User: What chemical problem does this site on an Actinomycetes ArsR family transcriptional regulator pose for an antibody Fv?

The target sequence is: MSASAGLSPAATRDTQDLAKVLRVIADPVRLQLIALLADAPDQEACVCDLVEGTGLTQPTISHHLKKIHEVGLLDRERRGVWVYYRLRDGAMDAVAQQFSALGRPGA

The starting design is: VH: QVQLQQPGTDLVKPGASVKLSCKASGYIDDDYQIHWVKQRPGQGLEWIGNIYPDDGETNQNEKFKNKATLTVDKSSSTAYMHLSSLTSEDSAVYYCAILDGGLRYWGQGTTLTVSS VL: DIVMTQSQKFMSTSVGDRVSVTCKASQNIEKHLAWYQQKPGQSPKALIYSAKKRRSGVPDRFTGSGSGTDFTLTISDVQSEDLTEYFCEQLPILPLTFGGGTKLEIK

Structure prediction before any mutation:
């Protein structure tokens, strides 16, 4: 029996939140969309441009972007008839940092 | 396939109001938009406005702000356009359309005739 | 409002010819222009979006070109069914606005 008694609720919640993010982004289309946004001016693009850049349908792109947005990696805004998504500053760095911290001894 | 169903005709008297319907099917997009376009006989196309069925948000052409009211019944996937205080200038074909890069899918249009 | 100008209301052509329908925007709209075909008694049919992107099922003889303010729909090898009306439309700026239309007629 190697179970640790006294794992803090905060440490358990952090891994649950990270796992949710990782499950969402563990998808080649979603990673492609994040990369396209990261390379776009101001790290933002309309759904129309993302359809063009991927060759996928608008409903498919909208679905994937909604999933990424729901885990806090994107901002979303309607500008006239276009929906824009923007990669939040530092969002991917924060995920990478949390992921790397799992392999290191706690303080 | 994607279909936008509109009634074919409607005949109304001047001063009355009418509610035109557009039932969408086959397009599954959480953020899709229904657009309304007016075309008078022998004339070009005029954009009236759009509505997002998910939350009912609208944008409207200022020209139509006191003429047209856009609503949606999310449960039936049906958009509505209410036209008030009808005059002969409102006699036209009214189209609904779904935006997907442009106005990609069009209904067959409702021909509205305002006649005394 | 953005004014979309199709300077020729009527154009005469023959089956087998190459014809170009022009559309000018009153300000820069980048690539956000669509082309529609409308036959008498029918709803508009989407041909081109994003200035150059042909819709699925639209024949290869239809080609969109241009960006900024000057746009062209070119029909190579005109067919009898192409002798109808064409509209351009800008989409990035509300209200959405259409050109006045260009009718292609037999010479």
């Amino acid at each position: 029996m190697s179970a640790s008694a006294g794992l803090s609720p905060a440490a358990t919640r952090d891994t649950q939140d990270l796992a949710k993010v990782l499950r969402v982004i563990a998808d080649p289309v979603r990673l492609q969309l994040i990369a396209l946004l990261a390379d776009a001016p101001d790290q933002e693009a309309c759904v129309c441009d993302l359809v063009e850049g991927t060759g996928l349908t608008q409903p498919t792109i909208s679905h994937h972007l909604k999933k990424i947005h729901e885990v806090g990696l994107l901002d979303r805004e309607r500008r006239g008839v276009w929906v824009y998504y923007r990669l939040r500053d530092g969002a991917m760095d924060a995920v990478a940092q949390q992921f790397s911290a799992l392999g290191r001894p706690g303080a | 396939q994607v279909q936008l169903q509109q009634p074919g005709t409607d005949l109304v008297k001047p001063g009355a109001s009418v509610k035109l319907s557009c039932k969408a099917s086959g397009y599954i997009d959480d953020d899709y938009q229904i657009h309304w376009v007016k075309q008078r006989p022998g004339q070009g196309l005029e954009w009236i406005g759009n509505i997002y069925p998910d939350d009912g948000e609208t944008n409207q052409n200022e020209k139509f702000k006191n003429k047209a009211t856009l609503t949606v019944d999310k449960s039936s996937s049906t958009a509505y356009m209410h036209l008030s205080s009808l005059t002969s200038e409102d006699s036209a074909v009214y189209y609904c359309a779904i935006l997907d890069g442009g106005l990609r899918y069009w209904g067959q249009g409702t021909t509205l005739t305002v006649s005394s | 409002d953005i004014v979309m100008t199709q300077s020729q209301k009527f154009m005469s052509t023959s089956v087998g010819d190459r014809v170009s329908v022009t559309c000018k925007a009153s300000q820069n709209i980048e690539k956000h222009l669509a082309w529609y075909q409308q036959k008498p008694g029918q709803s508009p049919k989407a041909l081109i979006y994003s200035a150059k992107k042909r819709r699925s099922g639209v024949p290869d003889r239809f080609t969109g070109s241009g960006s900024g303010t000057d746009f062209t729909l070119t029909i190579s090898d005109v067919q009898s069914e192409d002798l109808t009306e064409y509209f351009c439309e800008q989409l990035p700026i509300l209200p959405l606005t259409f050109g006045g239309g260009t009718k292609l007629e037999i010479k």

Advisor: The site mixes charged and nonpolar surfaces. Its helices present acidic E52, basic K66 and polar Q58, S62 and H63. Its strands carry R76, R78 and aromatic W82 and Y84, beside a loop containing G80 and V81. A binder has to cover the greasy parts without burying charges unpartnered.

Every structure and binding outcome here comes from computation rather than experiment. Binder residues are marked HC for heavy chain or LC for light chain, numbered sequentially along each, and unmarked residues are the target's. The template is the best design so far.

User: I'm worried that D to F at HC position 29 might wreck binding. Should I be?

Advisor: Yes, binding is predicted to worsen greatly. HC D29 hydrogen-bonds to Q58 and S62 and rests against P59, whereas the mutant has no reliable pose. A phenyl ring cannot make those bonds and may be too bulky beside this helix. The starting design remains the template.

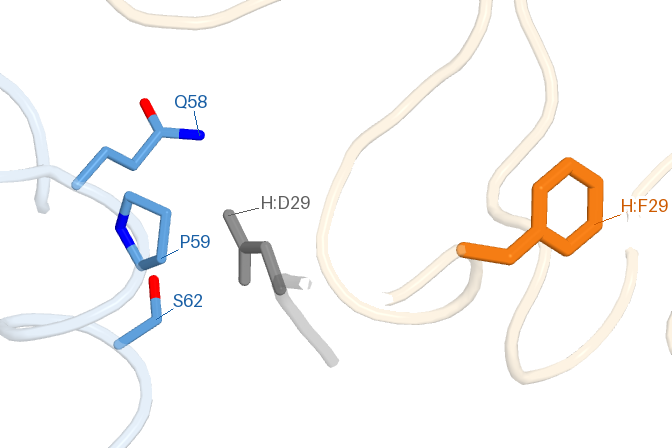
D to F at HC position 29, laid onto the earlier pose near Q58, P59 and S62, with the old side chain gray, the new one orange and target residues blue. Dashes in these pictures mark polar contacts in a single prediction; the description keeps to bonds found in a majority of the models.

User: Is binding lost with Y to Q at HC position 52 plus L to I at LC position 91?

Advisor: Yes, predicted binding declines sharply, so neither is kept. HC Y52 lies against R78, while LC L91 touches W82 and hydrogen-bonds to it through the backbone. The mutant cannot be placed with confidence. Losing a flat ring or branching next to that backbone could each be responsible.

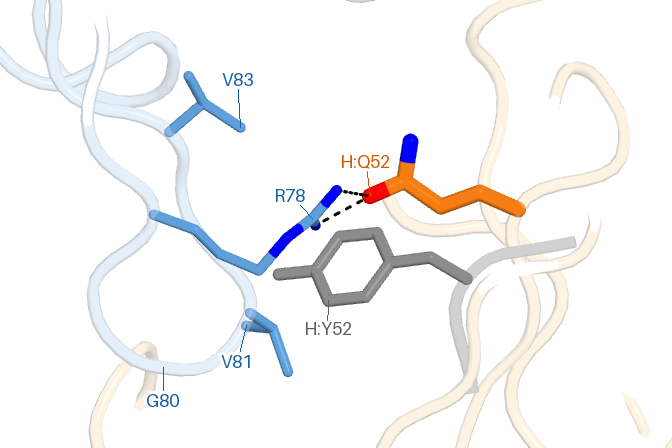
Y to Q at HC position 52, with R78, G80, V81 and V83.

User: Would Y to W at HC position 52 be a step backward?

Advisor: No, it is a predicted step forward and becomes the template. HC W52 keeps the contact with R78 and also reaches V81, and HC N59 gains a hydrogen bond to the G80 backbone. HC Q33 and LC L96 stop packing against V81, but the broader indole plausibly compensates by covering arginine and valine together.

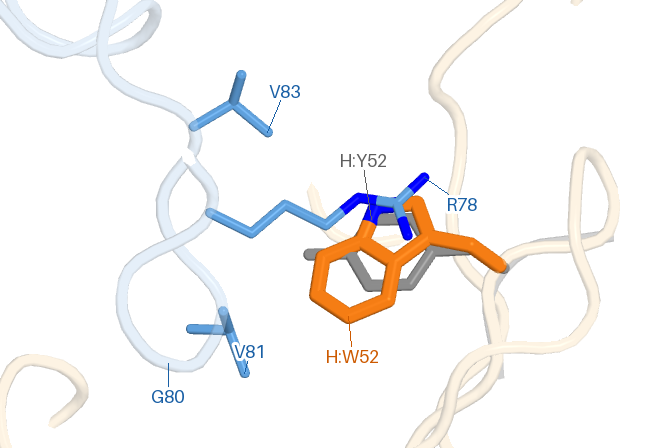
Y to W at HC position 52, with R78, G80, V81 and V83.

User: Would the mutant with L to W at LC position 94 bind more weakly than the template, or more strongly?

Advisor: More weakly, by prediction, so it is dropped. Leucine touches G80, and tryptophan adds V81. However, HC H35 and HC W52 lose V81, the latter shifting to V83, and HC N59 loses its bond to G80. The large ring seems to displace the loop's other partners.

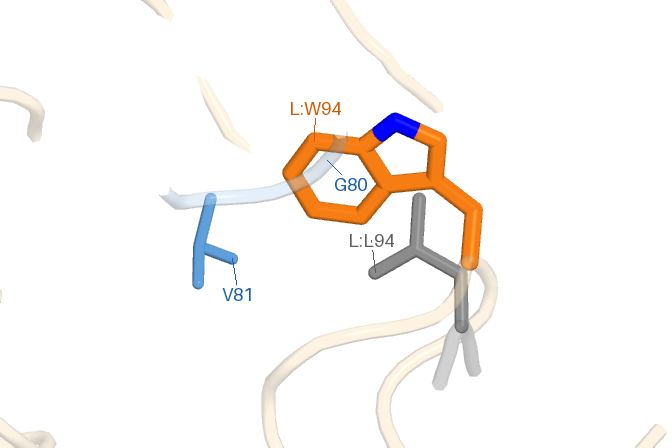
L to W at LC position 94, beside G80 and V81.

User: True or false: P to V at HC position 53 with H to R at LC position 32 would cost some binding.

Advisor: False; predicted binding improves, and both join the template. LC H32 only grazes W82, whereas the longer arginine lies against it and hydrogen-bonds to Y84. HC W52 adds V83, and HC Q33 and LC L96 regain V81. Neither residue at HC position 53 makes steady contact. Arginine offers the more visible explanation, but the valine could help indirectly.

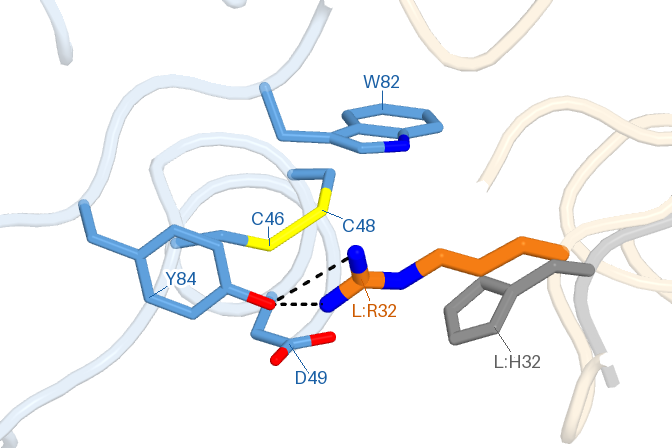
H to R at LC position 32, with C46, C48, D49, W82 and Y84.

User: Should I worry that D to A at HC position 31 with W to M at HC position 52 might wreck binding?

Advisor: Yes, computed binding is far worse, and the template stands. HC D31 forms salt bridges with R76 and R78, and HC W52 covers R78, V81 and V83. No dependable pose emerges for the mutant. Removing a countercharge and a ring probably leaves R78 poorly partnered, though their separate costs are unknown.

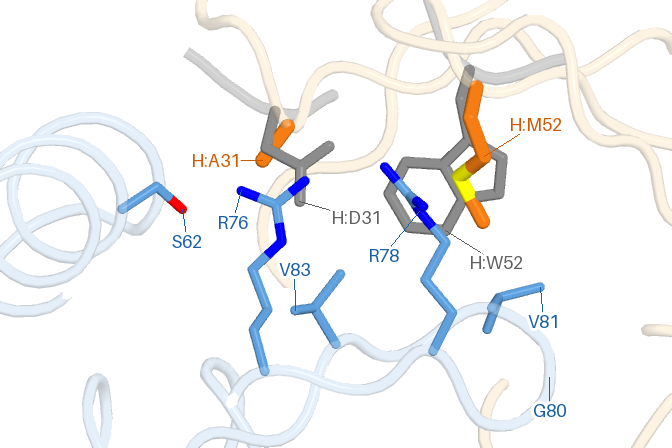
D to A at HC position 31 and W to M at HC position 52, with S62, R76, R78, G80, V81 and V83.

User: Is binding lost with H to Y at HC position 35?

Advisor: Yes, a steep decline is predicted, and histidine stays. HC H35 sits against V81, which several other binder residues also surround. The mutant's pose is uncertain, but a reasonable inference is that the longer tyrosine does not fit.

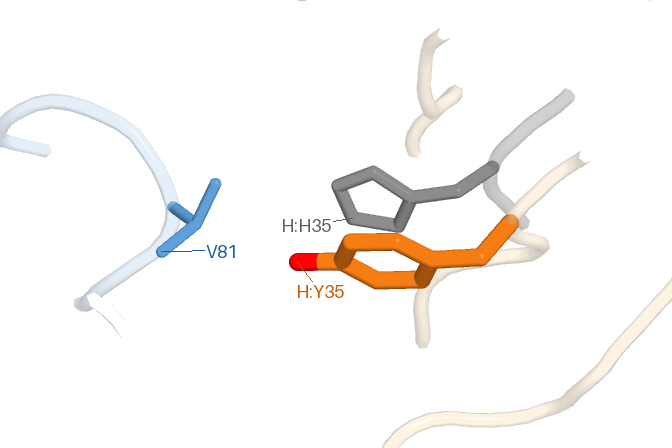
H to Y at HC position 35, beside V81.

User: Would L to V at LC position 94 set the binder back?

Advisor: No, the prediction is more like standing still, and the template keeps leucine. Valine touches G80 just as leucine does. Glycine offers no side chain to grip, so a modest aliphatic group seems sufficient.

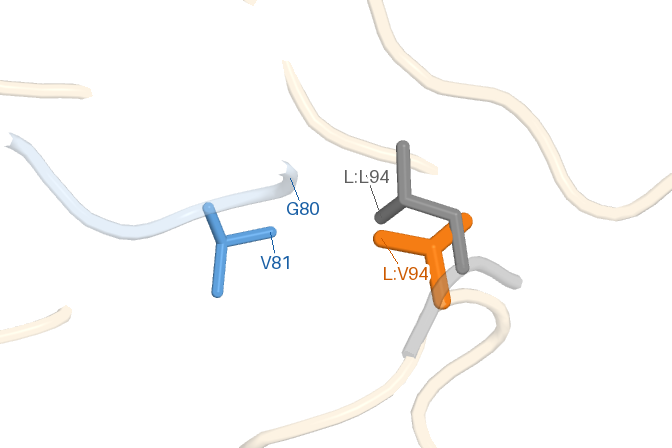
L to V at LC position 94, beside G80 and V81.

User: With K to H at LC position 53, is binding weaker or stronger?

Advisor: Probably neither; the predictions are roughly equal, so lysine stays. Both side chains lie against E52, with histidine replacing the salt bridge by a hydrogen bond. A close polar partner apparently serves this glutamate about as well as a full charge.

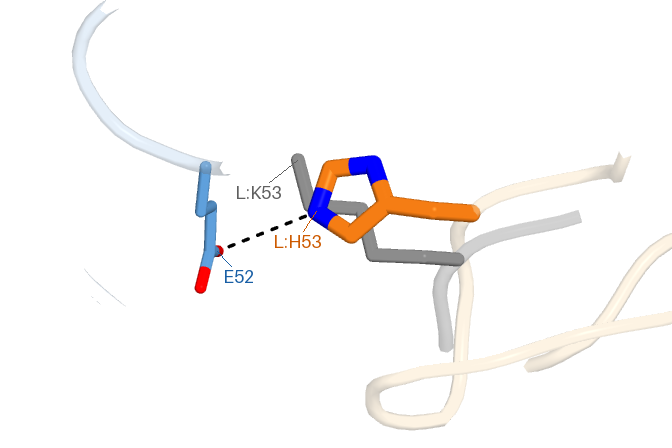
K to H at LC position 53, beside E52.

User: True or false: D to S at HC position 100 would sacrifice some binding.

Advisor: True, predicted binding falls, and aspartate stays. HC D100 rests against Q58, which the shorter serine scarcely reaches. HC Y27 also loses its hydrogen bond to Q58, so the aspartate may help hold that glutamine in place.

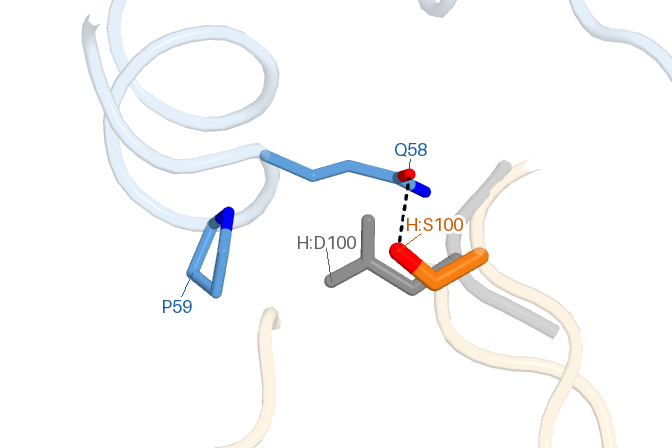
D to S at HC position 100, near Q58 and P59.

User: I'm worried about combining G to D at HC position 101, G to L at HC position 102 and I to V at LC position 93. Should I be?

Advisor: Yes, binding is predicted to worsen, and this mutant is set aside. HC G101 only brushes Q58 and W82, while HC D101 makes a backbone hydrogen bond to Q58. The other positions make no steady contact before or after. Meanwhile HC Y27 loses its bond to Q58, and LC R32 stops packing against W82. Replacing adjacent glycines may reshape the HC loop, but no single substitution can be blamed.

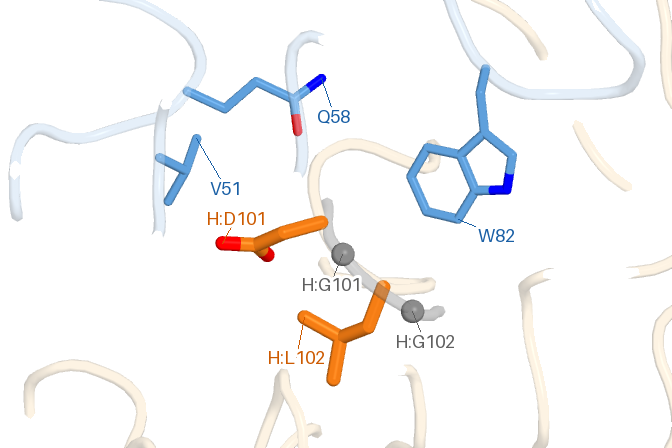
G to D at HC position 101 and G to L at HC position 102, with V51, Q58 and W82.

User: Is binding lost with D to A at HC position 29, G to D at HC position 101 and P to D at LC position 92?

Advisor: No, a gain is predicted, and all three enter the template. HC A29 keeps the P59 contact but gives up the hydrogen bond to Q58, as does HC Y27. HC D101 now lies against W82, while LC L91 loses its packing there. LC position 92 only skims W82 either way.

These contacts do not clearly explain the gain or apportion credit. They do suggest that hydrogen bonds from HC position 29 are dispensable, making bulk the likelier problem with phenylalanine.

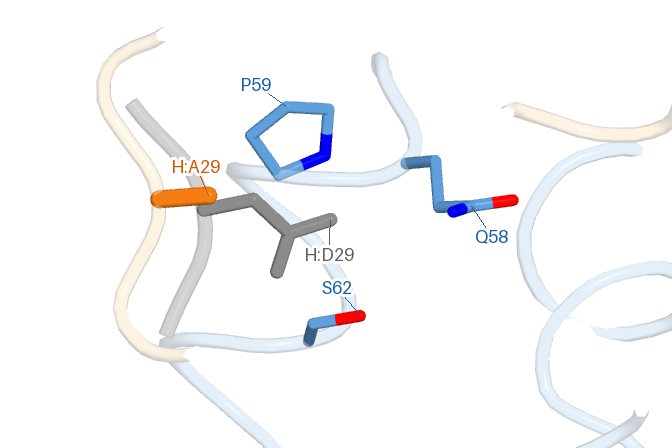
D to A at HC position 29, with Q58, P59 and S62.

User: Would D to Y at HC position 31, R to L at LC position 32 and L to M at LC position 91 be a step backward?

Advisor: Yes, modelled binding worsens, so none is kept. HC Y31 lies against Q58, P59 and S62, abandoning the salt bridges with R76 and R78, although HC D54 picks up R78. LC L32 still touches W82 but cannot hydrogen-bond to Y84. LC M91 retains the backbone bond to W82, while HC D101 loses that ring. The added nonpolar contact apparently fails to repay these losses.

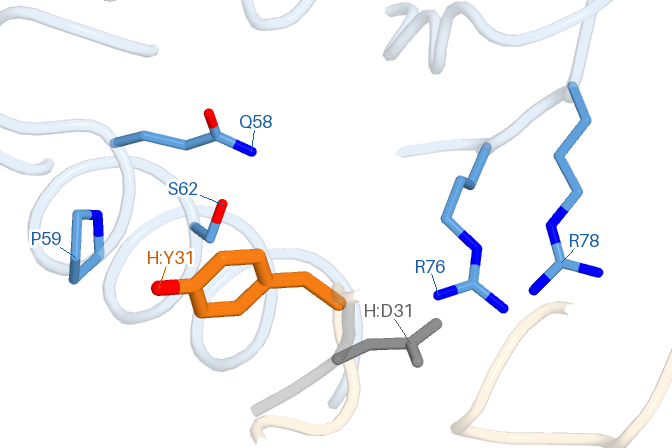
D to Y at HC position 31, with Q58, P59, S62, R76 and R78.

User: Is binding weaker or stronger after reverting A to D at HC position 29, W to Y at HC position 52 and D to G at HC position 101?

Advisor: Weaker, the predictions say, so the template holds. HC D29 regains its bond to Q58, HC L99 adds a backbone bond there, and both HC L99 and LC L91 pack against W82. But HC G101 hardly reaches W82, and HC Y52 touches R78 without V81 or V83. This fits the earlier isolated advantage of tryptophan, though the other reversions may contribute.

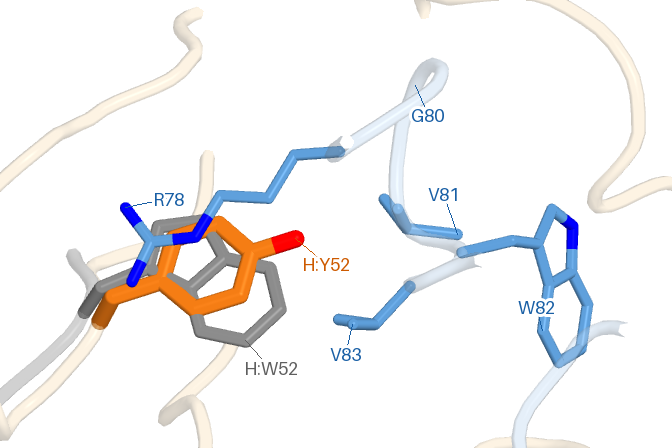
W to Y at HC position 52, with R78, G80, V81, W82 and V83.

User: True or false: D to Y at HC position 31, R to M at LC position 32 and K to R at LC position 53 would cost binding.

Advisor: True, predicted binding drops, and the mutant is discarded. HC Y31 loses the arginine salt bridges and finds no steady partner. LC M32 keeps W82 but not Y84, and LC R53 makes only glancing contact with E52. HC Y27 and HC A29 leave P59, and HC D30 loses its bond to H63. Salt bridges form from HC D30 to K66, HC D54 to R78 and LC K31 to D49, but they seem insufficient compensation.

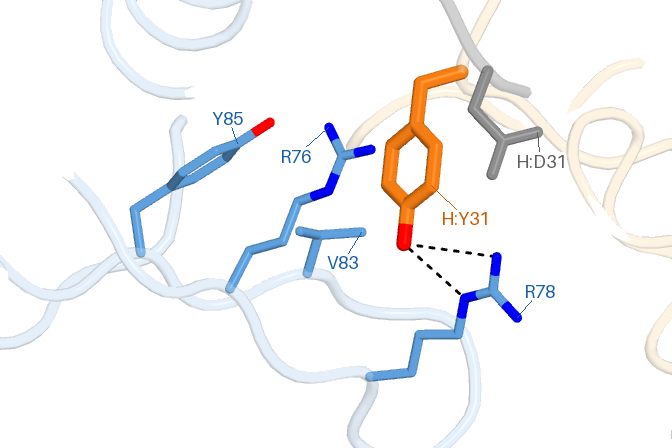
D to Y at HC position 31, with the old binder laid onto the new pose near R76, R78, V83 and Y85.

User: Might D to T at HC position 55 wreck binding?

Advisor: It is predicted to weaken it, so aspartate stays. Threonine reduces the salt bridge with R78 to a hydrogen bond. HC D54 pairs with R78 instead, and HC D30 trades its H63 bond and its packing against H63 and K66 for a salt bridge to K66. R78 seems to prefer a carboxylate at this particular position.

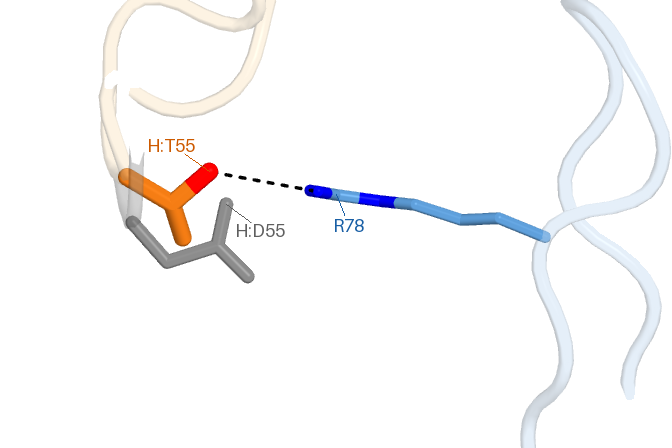
D to T at HC position 55, beside R78.

User: Is binding lost with D to S at HC position 30, L to F at LC position 91 and L to Y at LC position 94?

Advisor: Yes, computed binding declines, and none is adopted. HC S30 still touches K66 but loses aspartate's bond and packing with H63. LC F91 keeps the backbone bond to W82 and adds packing. LC Y94 adds a G80 backbone bond and V81 contact, and HC D54 pairs with R78. However, HC H35 loses V81, as it does with tryptophan at LC position 94. Crowding there or the loss of H63 could explain the result.

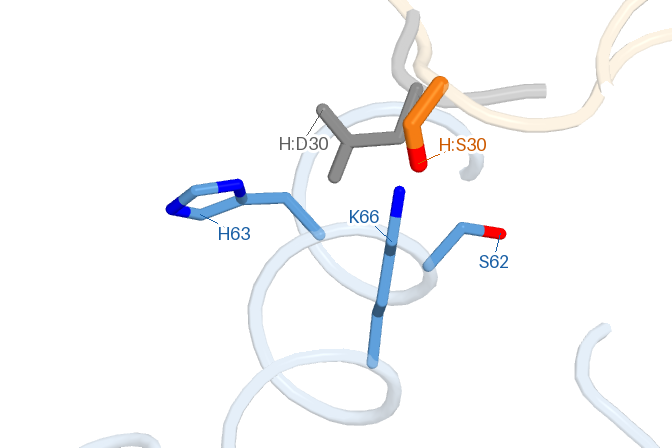
D to S at HC position 30, with S62, H63 and K66.

User: Which design comes out best overall?

Advisor: The template that carries HC A29, W52, V53 and D101 with LC R32 and D92. It is predicted to bind far better than the starting design, with a confidently modelled interface.

Its sequence is: VH: QVQLQQPGTDLVKPGASVKLSCKASGYIADDYQIHWVKQRPGQGLEWIGNIWVDDGETNQNEKFKNKATLTVDKSSSTAYMHLSSLTSEDSAVYYCAILDDGLRYWGQGTTLTVSS VL: DIVMTQSQKFMSTSVGDRVSVTCKASQNIEKRLAWYQQKPGQSPKALIYSAKKRRSGVPDRFTGSGSGTDFTLTISDVQSEDLTEYFCEQLDILPLTFGGGTKLEIK

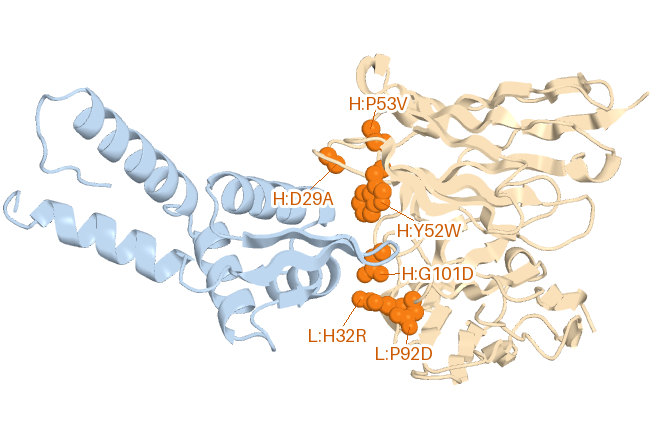
The whole final complex, with the target pale blue, the binder pale orange and side chains that differ from the start as orange spheres.

User: What does this target want from a binder?

Advisor: The predictions favor acidic partners for its arginines, with HC D31 pairing with R76 and R78, and HC D55 and HC E57 with R78. They favor a broad aromatic, HC W52, across R78, V81 and V83. Around G80 and V81 they favor moderate sizes: HC Q33, H35 and L99, LC L96, and leucine or valine at LC position 94.

W82 is met by HC D101, the LC L91 backbone and LC R32, which also bonds to Y84, although those preferences rest on combined substitutions. Along the helices, the favored arrangement has HC Y27 and a small HC position 29 at P59, HC D30 at H63 and K66, HC D100 at Q58, and lysine or histidine at LC position 53 facing E52.

The predictions disfavor bulkier rings at HC positions 29 and 35 and LC position 94, and mutants that remove the aspartates at HC positions 30, 31, 55 or 100. A new contact is a poor bargain when it displaces neighbors that already fit.